The target is a putative Fis-like DNA-binding protein: MESPAYTKQDKYNENDIKTDSRLADTVRLALGKYFEDLDGHAGNDLYRMVIDEVEKPLLDMVMQQMGGNQTHAAQILGITRSTLRKKLKRHQLD

The starting design is a 75-residue minibinder: MSEEERQELLRLHEELLKVAEELYKKLNEEDKKILEIGIFVFRDAYERLKAGFRPIFSKEDLEMFIQTFKELIAQ

Here is the predicted structure of the unmutated complex.
């Protein structure tokens, strides 16, 4: 039952010398903490101004990097697709 | 947090950004796109800390980010 899911393909070969999922996992972790902090301060008027100035370009960048794929963008951001759609609508990026 | 702790977090953000830029030079184009997102976040977190806001990343977070990127540079 367990054996078919574990193959030599979990290991690099000479064709896959590029950075693996550790980079993406690290960036995703950072994004998760970042968005958790932003959302936790949304009720502060001064911090809300900063959120608006930063959240929009961040979302724009992630959507461009993910080719408009909302599922992939939500995954890298560490938020649900529903939450992402709300944020995109609020910033008029939909 | 104490001023000493704040200064250490600032130093770690600076080191993180330096290491991230070094890693960037070695990545393929797809991974560069991912790291660019990270660099945006790290830089904004750094600027917020300089402005007197609570840190987004703990010392342990920053040390783990730095170590991971150093290992990726070395491979």
């Amino acid at each position: 039952m367990e054996s078919p899911a574990y193959t030599k393909q979990d290991k690099y070969n000479e064709n896959d010398i590029k950075t693996d999922s550790r980079l993406a996992d690290t960036v995703r972790l950072a994004l998760g903490k970042y968005f958790e902090d932003l959302d936790g301060h949304a009720g502060n008027d001064l911090y809300r101004m900063v959120i608006d100035e930063v959240e929009k370009p961040l979302l724009d960048m992630v959507m461009q990097q993910m080719g408009g794929n909302q599922t992939h963008a939500a995954q890298i951001l560490g938020i649900t697709r529903s939450t992402l759609r709300k944020k995109l609508k609020r910033h008029q990026l939909d | 947090m104490s001023e000493e702790e704040r200064q250490e977090l600032l130093r770690l953000h600076e080191e993180l950004l330096k290491v991230a830029e070094e890693l960037y030079k070695k990545l393929n184009e797809e991974d560069k796109k991912i790291l660019e997102i990270g660099i945006f976040v790290f830089r904004d977190a750094y600027e917020r800390l300089k402005a007197g806001f609570r840190p987004i990343f703990s010392k342990e977070d920053l040390e783990m980010f730095i170590q991971t990127f150093k290992e990726l540079i070395a491979q």

The site is a mostly nonpolar surface formed by the target's helices. Binder helix 2 runs from target Leu23 and Val27 across Leu58 and Met61 to Tyr34. The following binder loop reaches target Tyr47, and helix 3 lies along target Thr26 and Ala30, with salt bridges to target Arg22 and Lys33.

Every structure here, and every verdict on binding, is computed rather than measured. Each candidate makes its swaps in the binder, building on the best design so far, and only improvements are carried forward.

## Candidate 1

Modeling suggests that, with I37L, F40V, F53E and D61E, the binder roughly retains its affinity. Binder Phe40 spans target Val54, Pro57, Leu58 and Met61, whereas valine reaches only Leu58, and binder Glu53 mostly lets go of target Tyr47. Perhaps in compensation, binder Leu37 picks up target Met61, while binder Glu61 preserves the salt bridge to target Lys33.

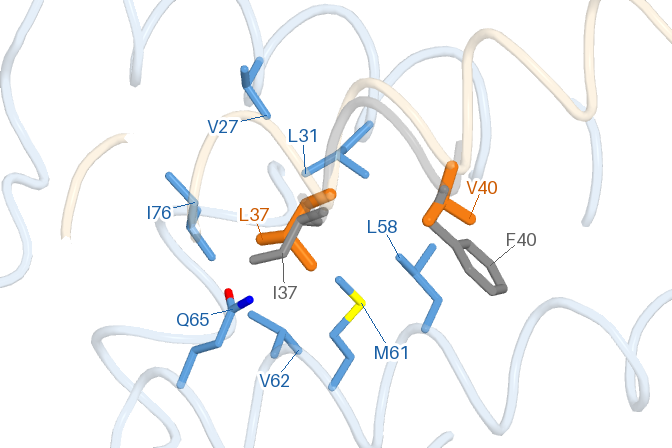
I37L and F40V, with old side chains gray and new ones orange, beside target Leu31, Leu58, Met61 and Val62 in blue. In every panel, a dashed line is a polar contact in that particular model; the text counts only contacts that most of the models share.

## Candidate 2

Built into the starting design, K33R and I56V are predicted to preserve binding. Both are conservative: binder Arg33 still rests against target Gln65, and the smaller Val56 in the binder loop still meets target Tyr34 and Asp37.

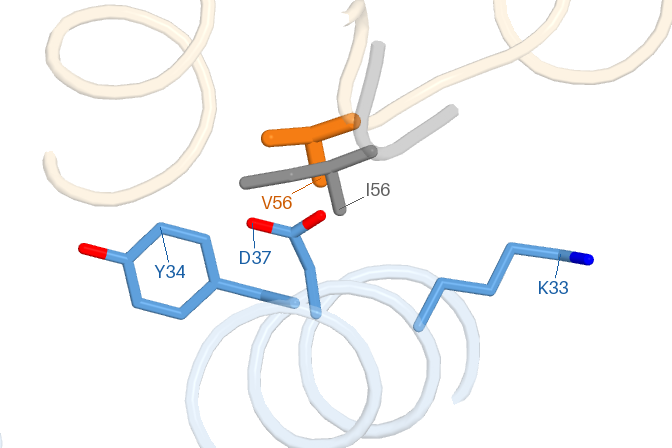
I56V beside target Lys33, Tyr34 and Asp37.

## Candidate 3

The short prediction for L35H, D44S, R54Q and I56W: likely no change. Binder positions 44 and 54 lose their hydrogen bonds to target Tyr34 and His41, respectively, while binder His35 stays against target Leu23. The broad ring of binder Trp56 covers target Tyr34, Ile51 and Val54, which may offset the losses.

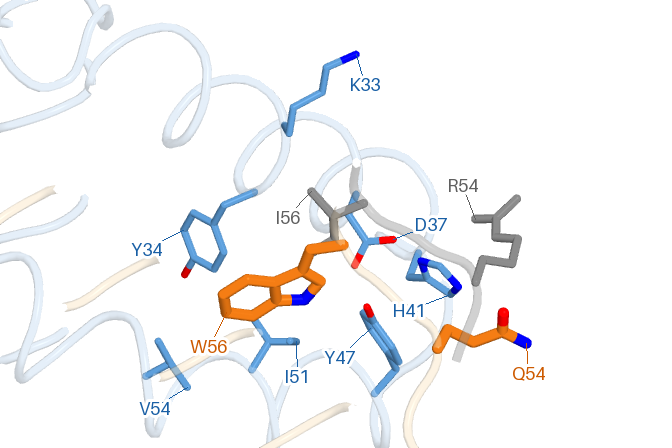
I56W and R54Q with target Tyr34, His41, Ile51 and Val54.

## Candidate 4

With D31V, E36D, G38R and R48M included, the binder is expected to fall far behind the best design so far. It cannot be placed reliably on the target, so its new contacts are unknown. One suspect is binder position 38, where a bulky, charged arginine replaces a glycine lying near nonpolar target Val27.

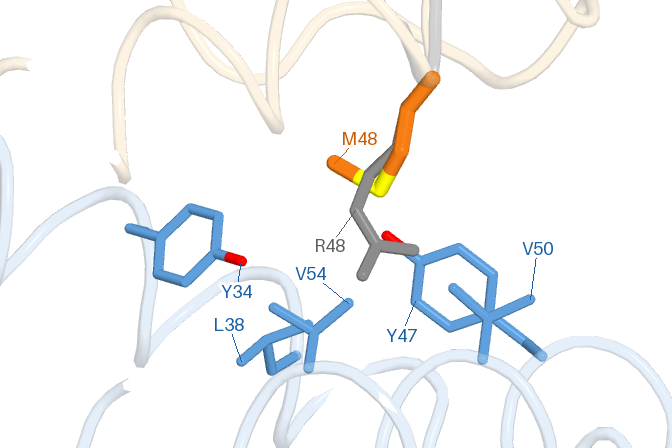
R48M, laid onto the earlier design's pose, near target Tyr47, Val50 and Val54.

## Candidate 5

Under N28Y, K33Q, R48W and F57V, predicted affinity moves downward. Binder Trp48 adds contact with target Tyr47, but binder Tyr28 finds no lasting partner and binder Gln33 only grazes target Gln65. Shrinking binder Phe57 also removes its packing against target Ala30 and Lys33. Together, the losses may outweigh the gain.

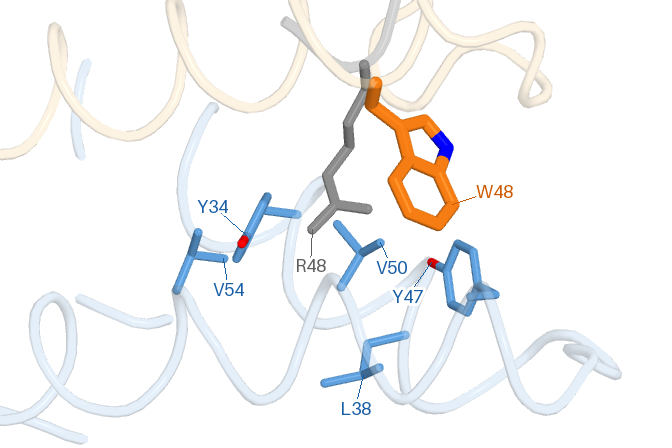
R48W beside target Tyr34, Tyr47 and Val50.

## Candidate 6

What E36R and I37P do, in the model, is boost binding. Binder position 36 trades a hydrogen bond with target Gln65 for packing against target Met61. Binder Pro37 also reaches Met61, keeping target Leu31 and Val62 while releasing Val27 and Gln65. The backbone of binder Lys33 now hydrogen-bonds to target Gln65.

Proline lacks a backbone NH, so it may free the carbonyl one turn earlier to accept that bond. Both swaps are carried forward.

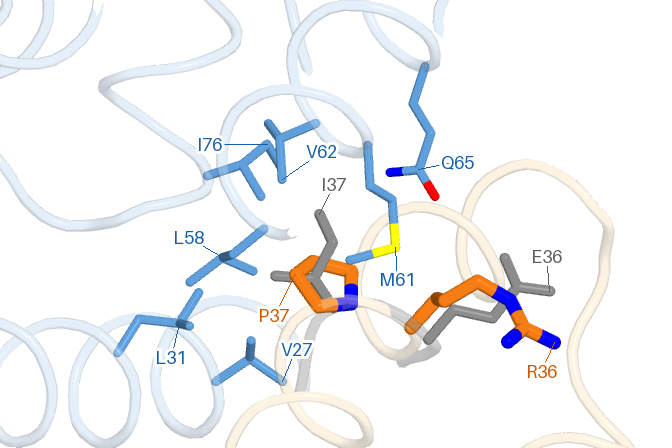
I37P and E36R with target Leu31, Met61, Val62 and Gln65.

## Candidate 7

Modeling suggests that affinity holds about steady with D31E, L35V, F65M and E71M. Binder positions 31 and 35 still touch target Leu23, but salt bridges to target Lys18 and Arg22 disappear, and binder Met65 misses target Ala30. New contacts from binder Ile34 to target Thr19 and Ile76 may compensate, or those bridges may contribute little.

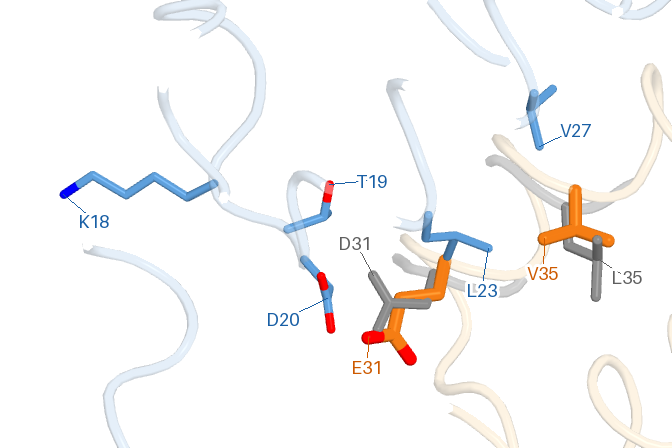
D31E and L35V near target Lys18, Asp20 and Leu23.

## Candidate 8

Introduced into the best design so far, P37R and F65L loosen predicted binding. Binder Arg37 makes its own hydrogen bond to target Gln65, but the backbone bond from binder Lys33 is lost, as is proline's packing against target Leu31 and Met61. Binder Leu65 scarcely reaches target Thr26 and Ala30, which phenylalanine covers. Either swap could be responsible.

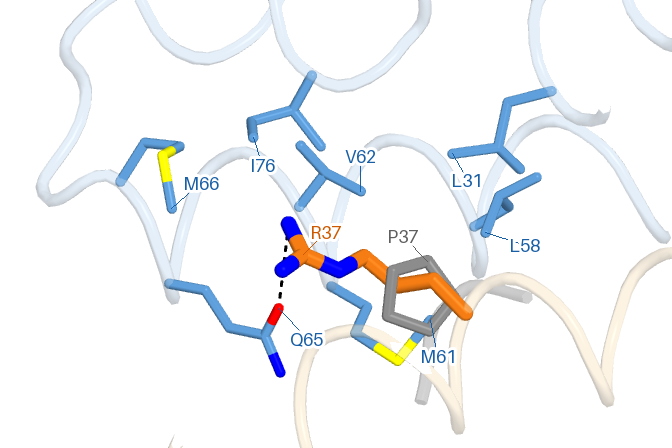
P37R among target Met61, Val62, Gln65 and Ile76.

## Candidate 9

The short prediction for I34V, G38A, R54Y and F65W: likely better binding. The methyl group of binder Ala38 settles against target Val27, which glycine only brushes. Binder Val34 exchanges target Lys18 for Thr19 and Ile76, and the larger ring of binder Trp65 extends to target Lys33. This added packing plausibly outweighs the hydrogen bond to target His41 that binder position 54 gives up. All four swaps are kept.

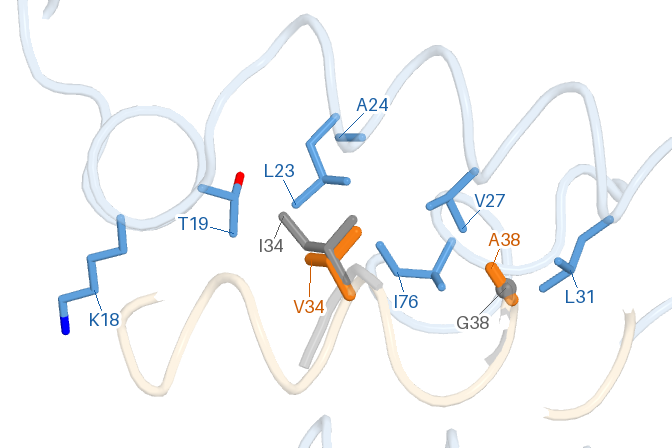
I34V and G38A with target Thr19, Leu23, Val27 and Ile76.

## Candidate 10

With L27A and E30K included, the binder is expected to outbind the best design so far. Reversing the charge at binder position 30, previously almost out of contact, creates a salt bridge with target Asp20. Binder Ala27 withdraws from target Leu23, which gains binder Phe69 as a partner. The charge pairing is a plausible cause, though it is not tested alone. Both swaps are carried forward.

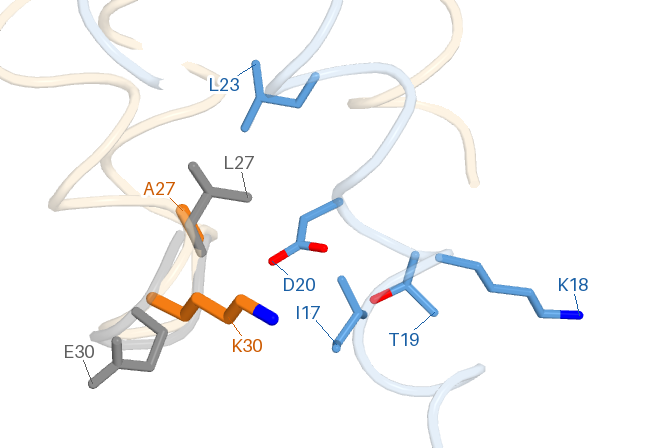
E30K and L27A near target Lys18, Asp20 and Leu23.

## Candidate 11

Under D44K and L72E, computed affinity drops sharply. Binder Lys44 loses aspartate's hydrogen bond and packing with target Tyr34, and binder Glu72 gives up leucine's nonpolar contact with target Leu23. Candidate 3 tolerates losing the same hydrogen bond, albeit with a tryptophan added nearby, so the new charges or the lost leucine may matter more.

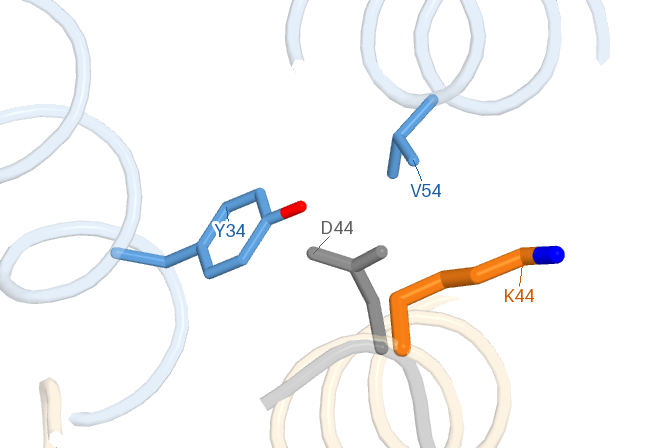
D44K beside target Tyr34 and Val54.

## Candidate 12

What L23F and Y54R do is greatly reduce predicted binding. Phe23, in binder helix 1, now presses on target Leu23, and binder Arg54 bonds with target Asp37 and His41. Elsewhere, however, contacts with target Val50, Met61 and Met66 are lost. The local gains may come at the expense of the overall fit.

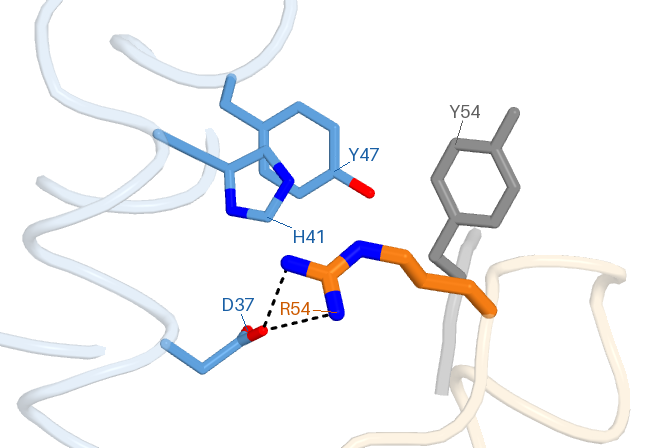
Y54R with target Asp37, His41 and Tyr47.

## Candidate 13

Modeling suggests that, with R36W and I56H, the binder loses much of its affinity. Binder His56 gains a hydrogen bond to target Asp37, and binder Trp36 still meets target Met61. But the binder shifts, and target Gln65 loses its hydrogen bonds to binder position 36 and the binder's Lys33 backbone, which may explain the cost.

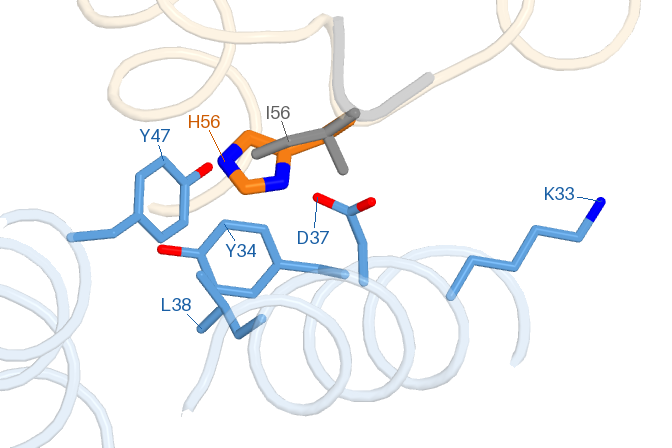
I56H beside target Tyr34, Asp37 and Leu38.

## Candidate 14

Added to the best design so far, F57N, D61E, F69L and L72M are predicted to loosen binding severely. No trustworthy arrangement of the complex emerges. Before the swaps, binder Phe57 touches target Tyr34, and binder Phe69 and Leu72 cover target Leu23, so disrupted nonpolar packing is a reasonable guess.

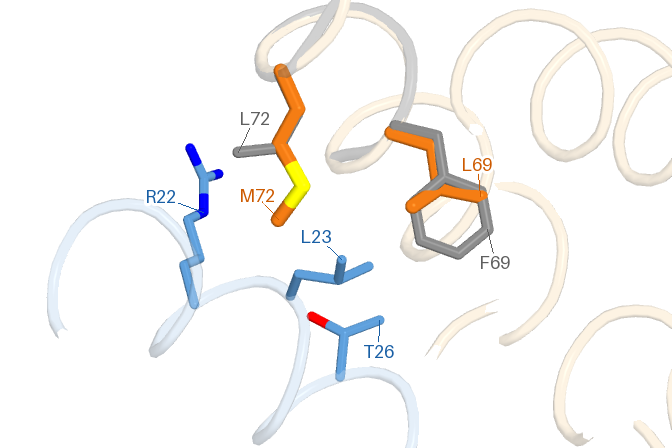
L72M and F69L, laid onto the earlier design's pose, near target Arg22, Leu23 and Thr26.

## Candidate 15

The short prediction for I56Y and F57A: likely little change. Binder position 57 loses its ring and its contact with target Tyr34, while binder Tyr56 keeps target Tyr34 and Asp37 and adds Lys33. One aromatic ring in the loop may be standing in for another.

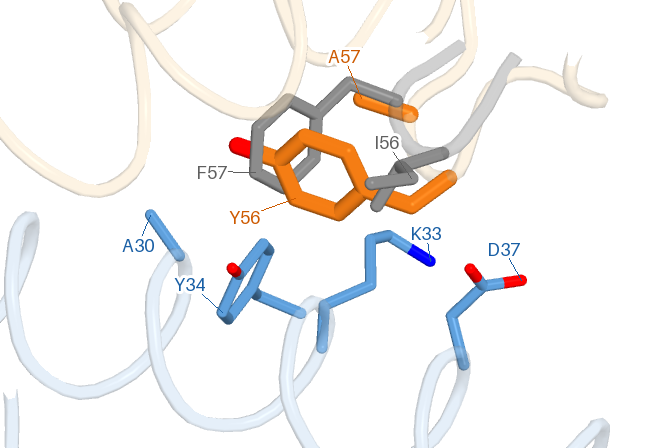
I56Y and F57A with target Ala30, Lys33, Tyr34 and Asp37.

## Candidate 16

With F53K and W65F included, the binder is expected to trail the best design so far by a wide margin. Binder Phe53 covers target Leu46, Tyr47 and Val50, a largely nonpolar patch where lysine finds no stable hold. The smaller ring at binder position 65 also loses target Lys33. Candidate 1 tolerates a charge at binder position 53, perhaps because that earlier design has less packing there to lose.

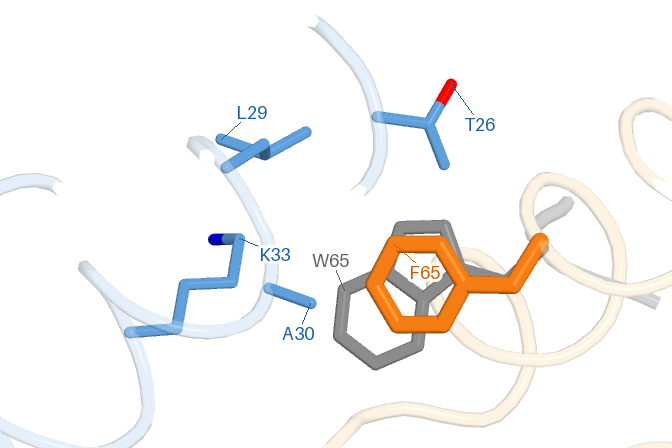
W65F beside target Thr26, Leu29, Ala30 and Lys33.

## Candidate 17

Under D31N and A38L, modeled affinity falls steeply. The binder docks differently: its position 31 moves from target Asp20 and Leu23 to Met61, and its position 38 from target Val27 to Val54 and Leu58. Leucine probably overfills the space that alanine occupies.

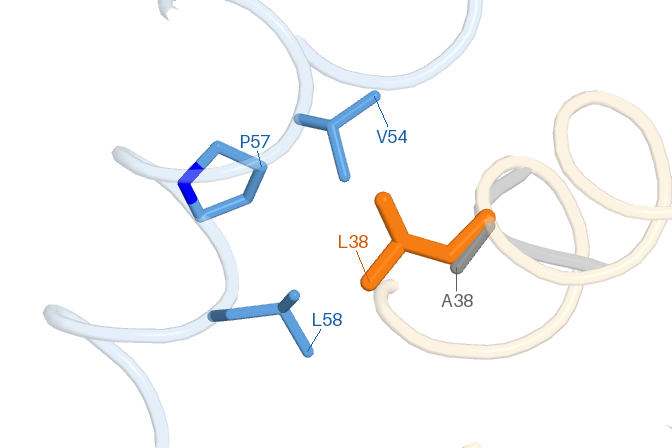
A38L, with the old binder laid onto the new pose, near target Val54, Pro57 and Leu58.

## Candidate 18

What F42W and I56Y do, in the model, is weaken binding greatly. Binder position 42 keeps target Ala30, and binder position 56 keeps target Tyr34 and Asp37, though contacts elsewhere with target Arg22, Lys33 and Met61 slip. The contacts do not clearly explain so large a drop. Since I56Y is tolerated alongside F57A, crowding from the binder's Trp42 or its retained Phe57 is possible.

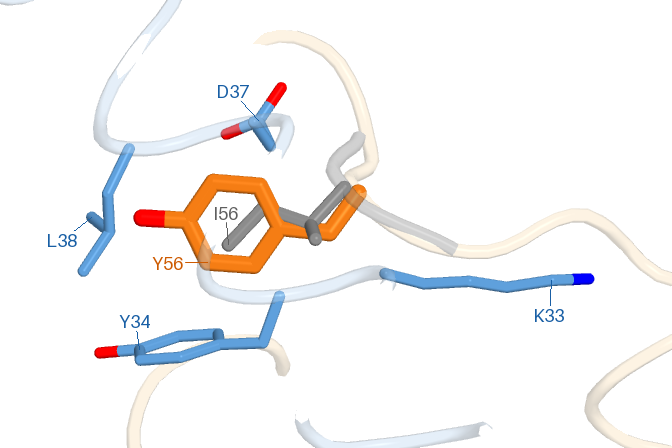
I56Y with target Lys33, Tyr34, Asp37 and Leu38.

## The best design and its lessons

The overall best is candidate 10, predicted to bind far better than the start, with a confidently modeled interface. It carries L27A, E30K, I34V, E36R, I37P, G38A, R54Y and F65W.

Its sequence is: MSEEERQELLRLHEELLKVAEELYKKANEKDKKVLRPAIFVFRDAYERLKAGFYPIFSKEDLEMWIQTFKELIAQ

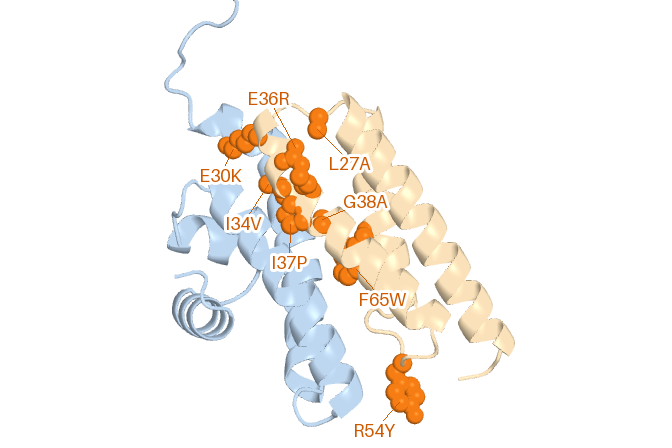
The final complex, with the target pale blue, the binder pale orange and side chains that differ from the start as orange spheres.

Because the swaps come in groups, lessons about single positions remain inferences. In binder helix 2, the predictions favor compact nonpolar residues: Val34 and Ala38 against target Val27, and Pro37 against target Met61 and Val62. Binder Phe40 and Val41 continue this surface over target Leu58. Around it, they favor matched polar groups, with binder Lys30 facing target Asp20, binder Arg36 and the Lys33 backbone bonding to target Gln65, and binder Asp44 meeting target Tyr34.

In the binder's loop and helix 3, they favor larger hydrophobic side chains: Phe53 on the patch around target Tyr47, Trp65 across target Thr26, Ala30 and Lys33, and the binder's Phe69 and Leu72 over target Leu23.

They argue against bulk at binder position 38, enlarging positions 42 and 56 together, and putting charges in place of well-packed nonpolar residues. An extra salt bridge or hydrogen bond is not expected to help if the surrounding fit is lost in making it.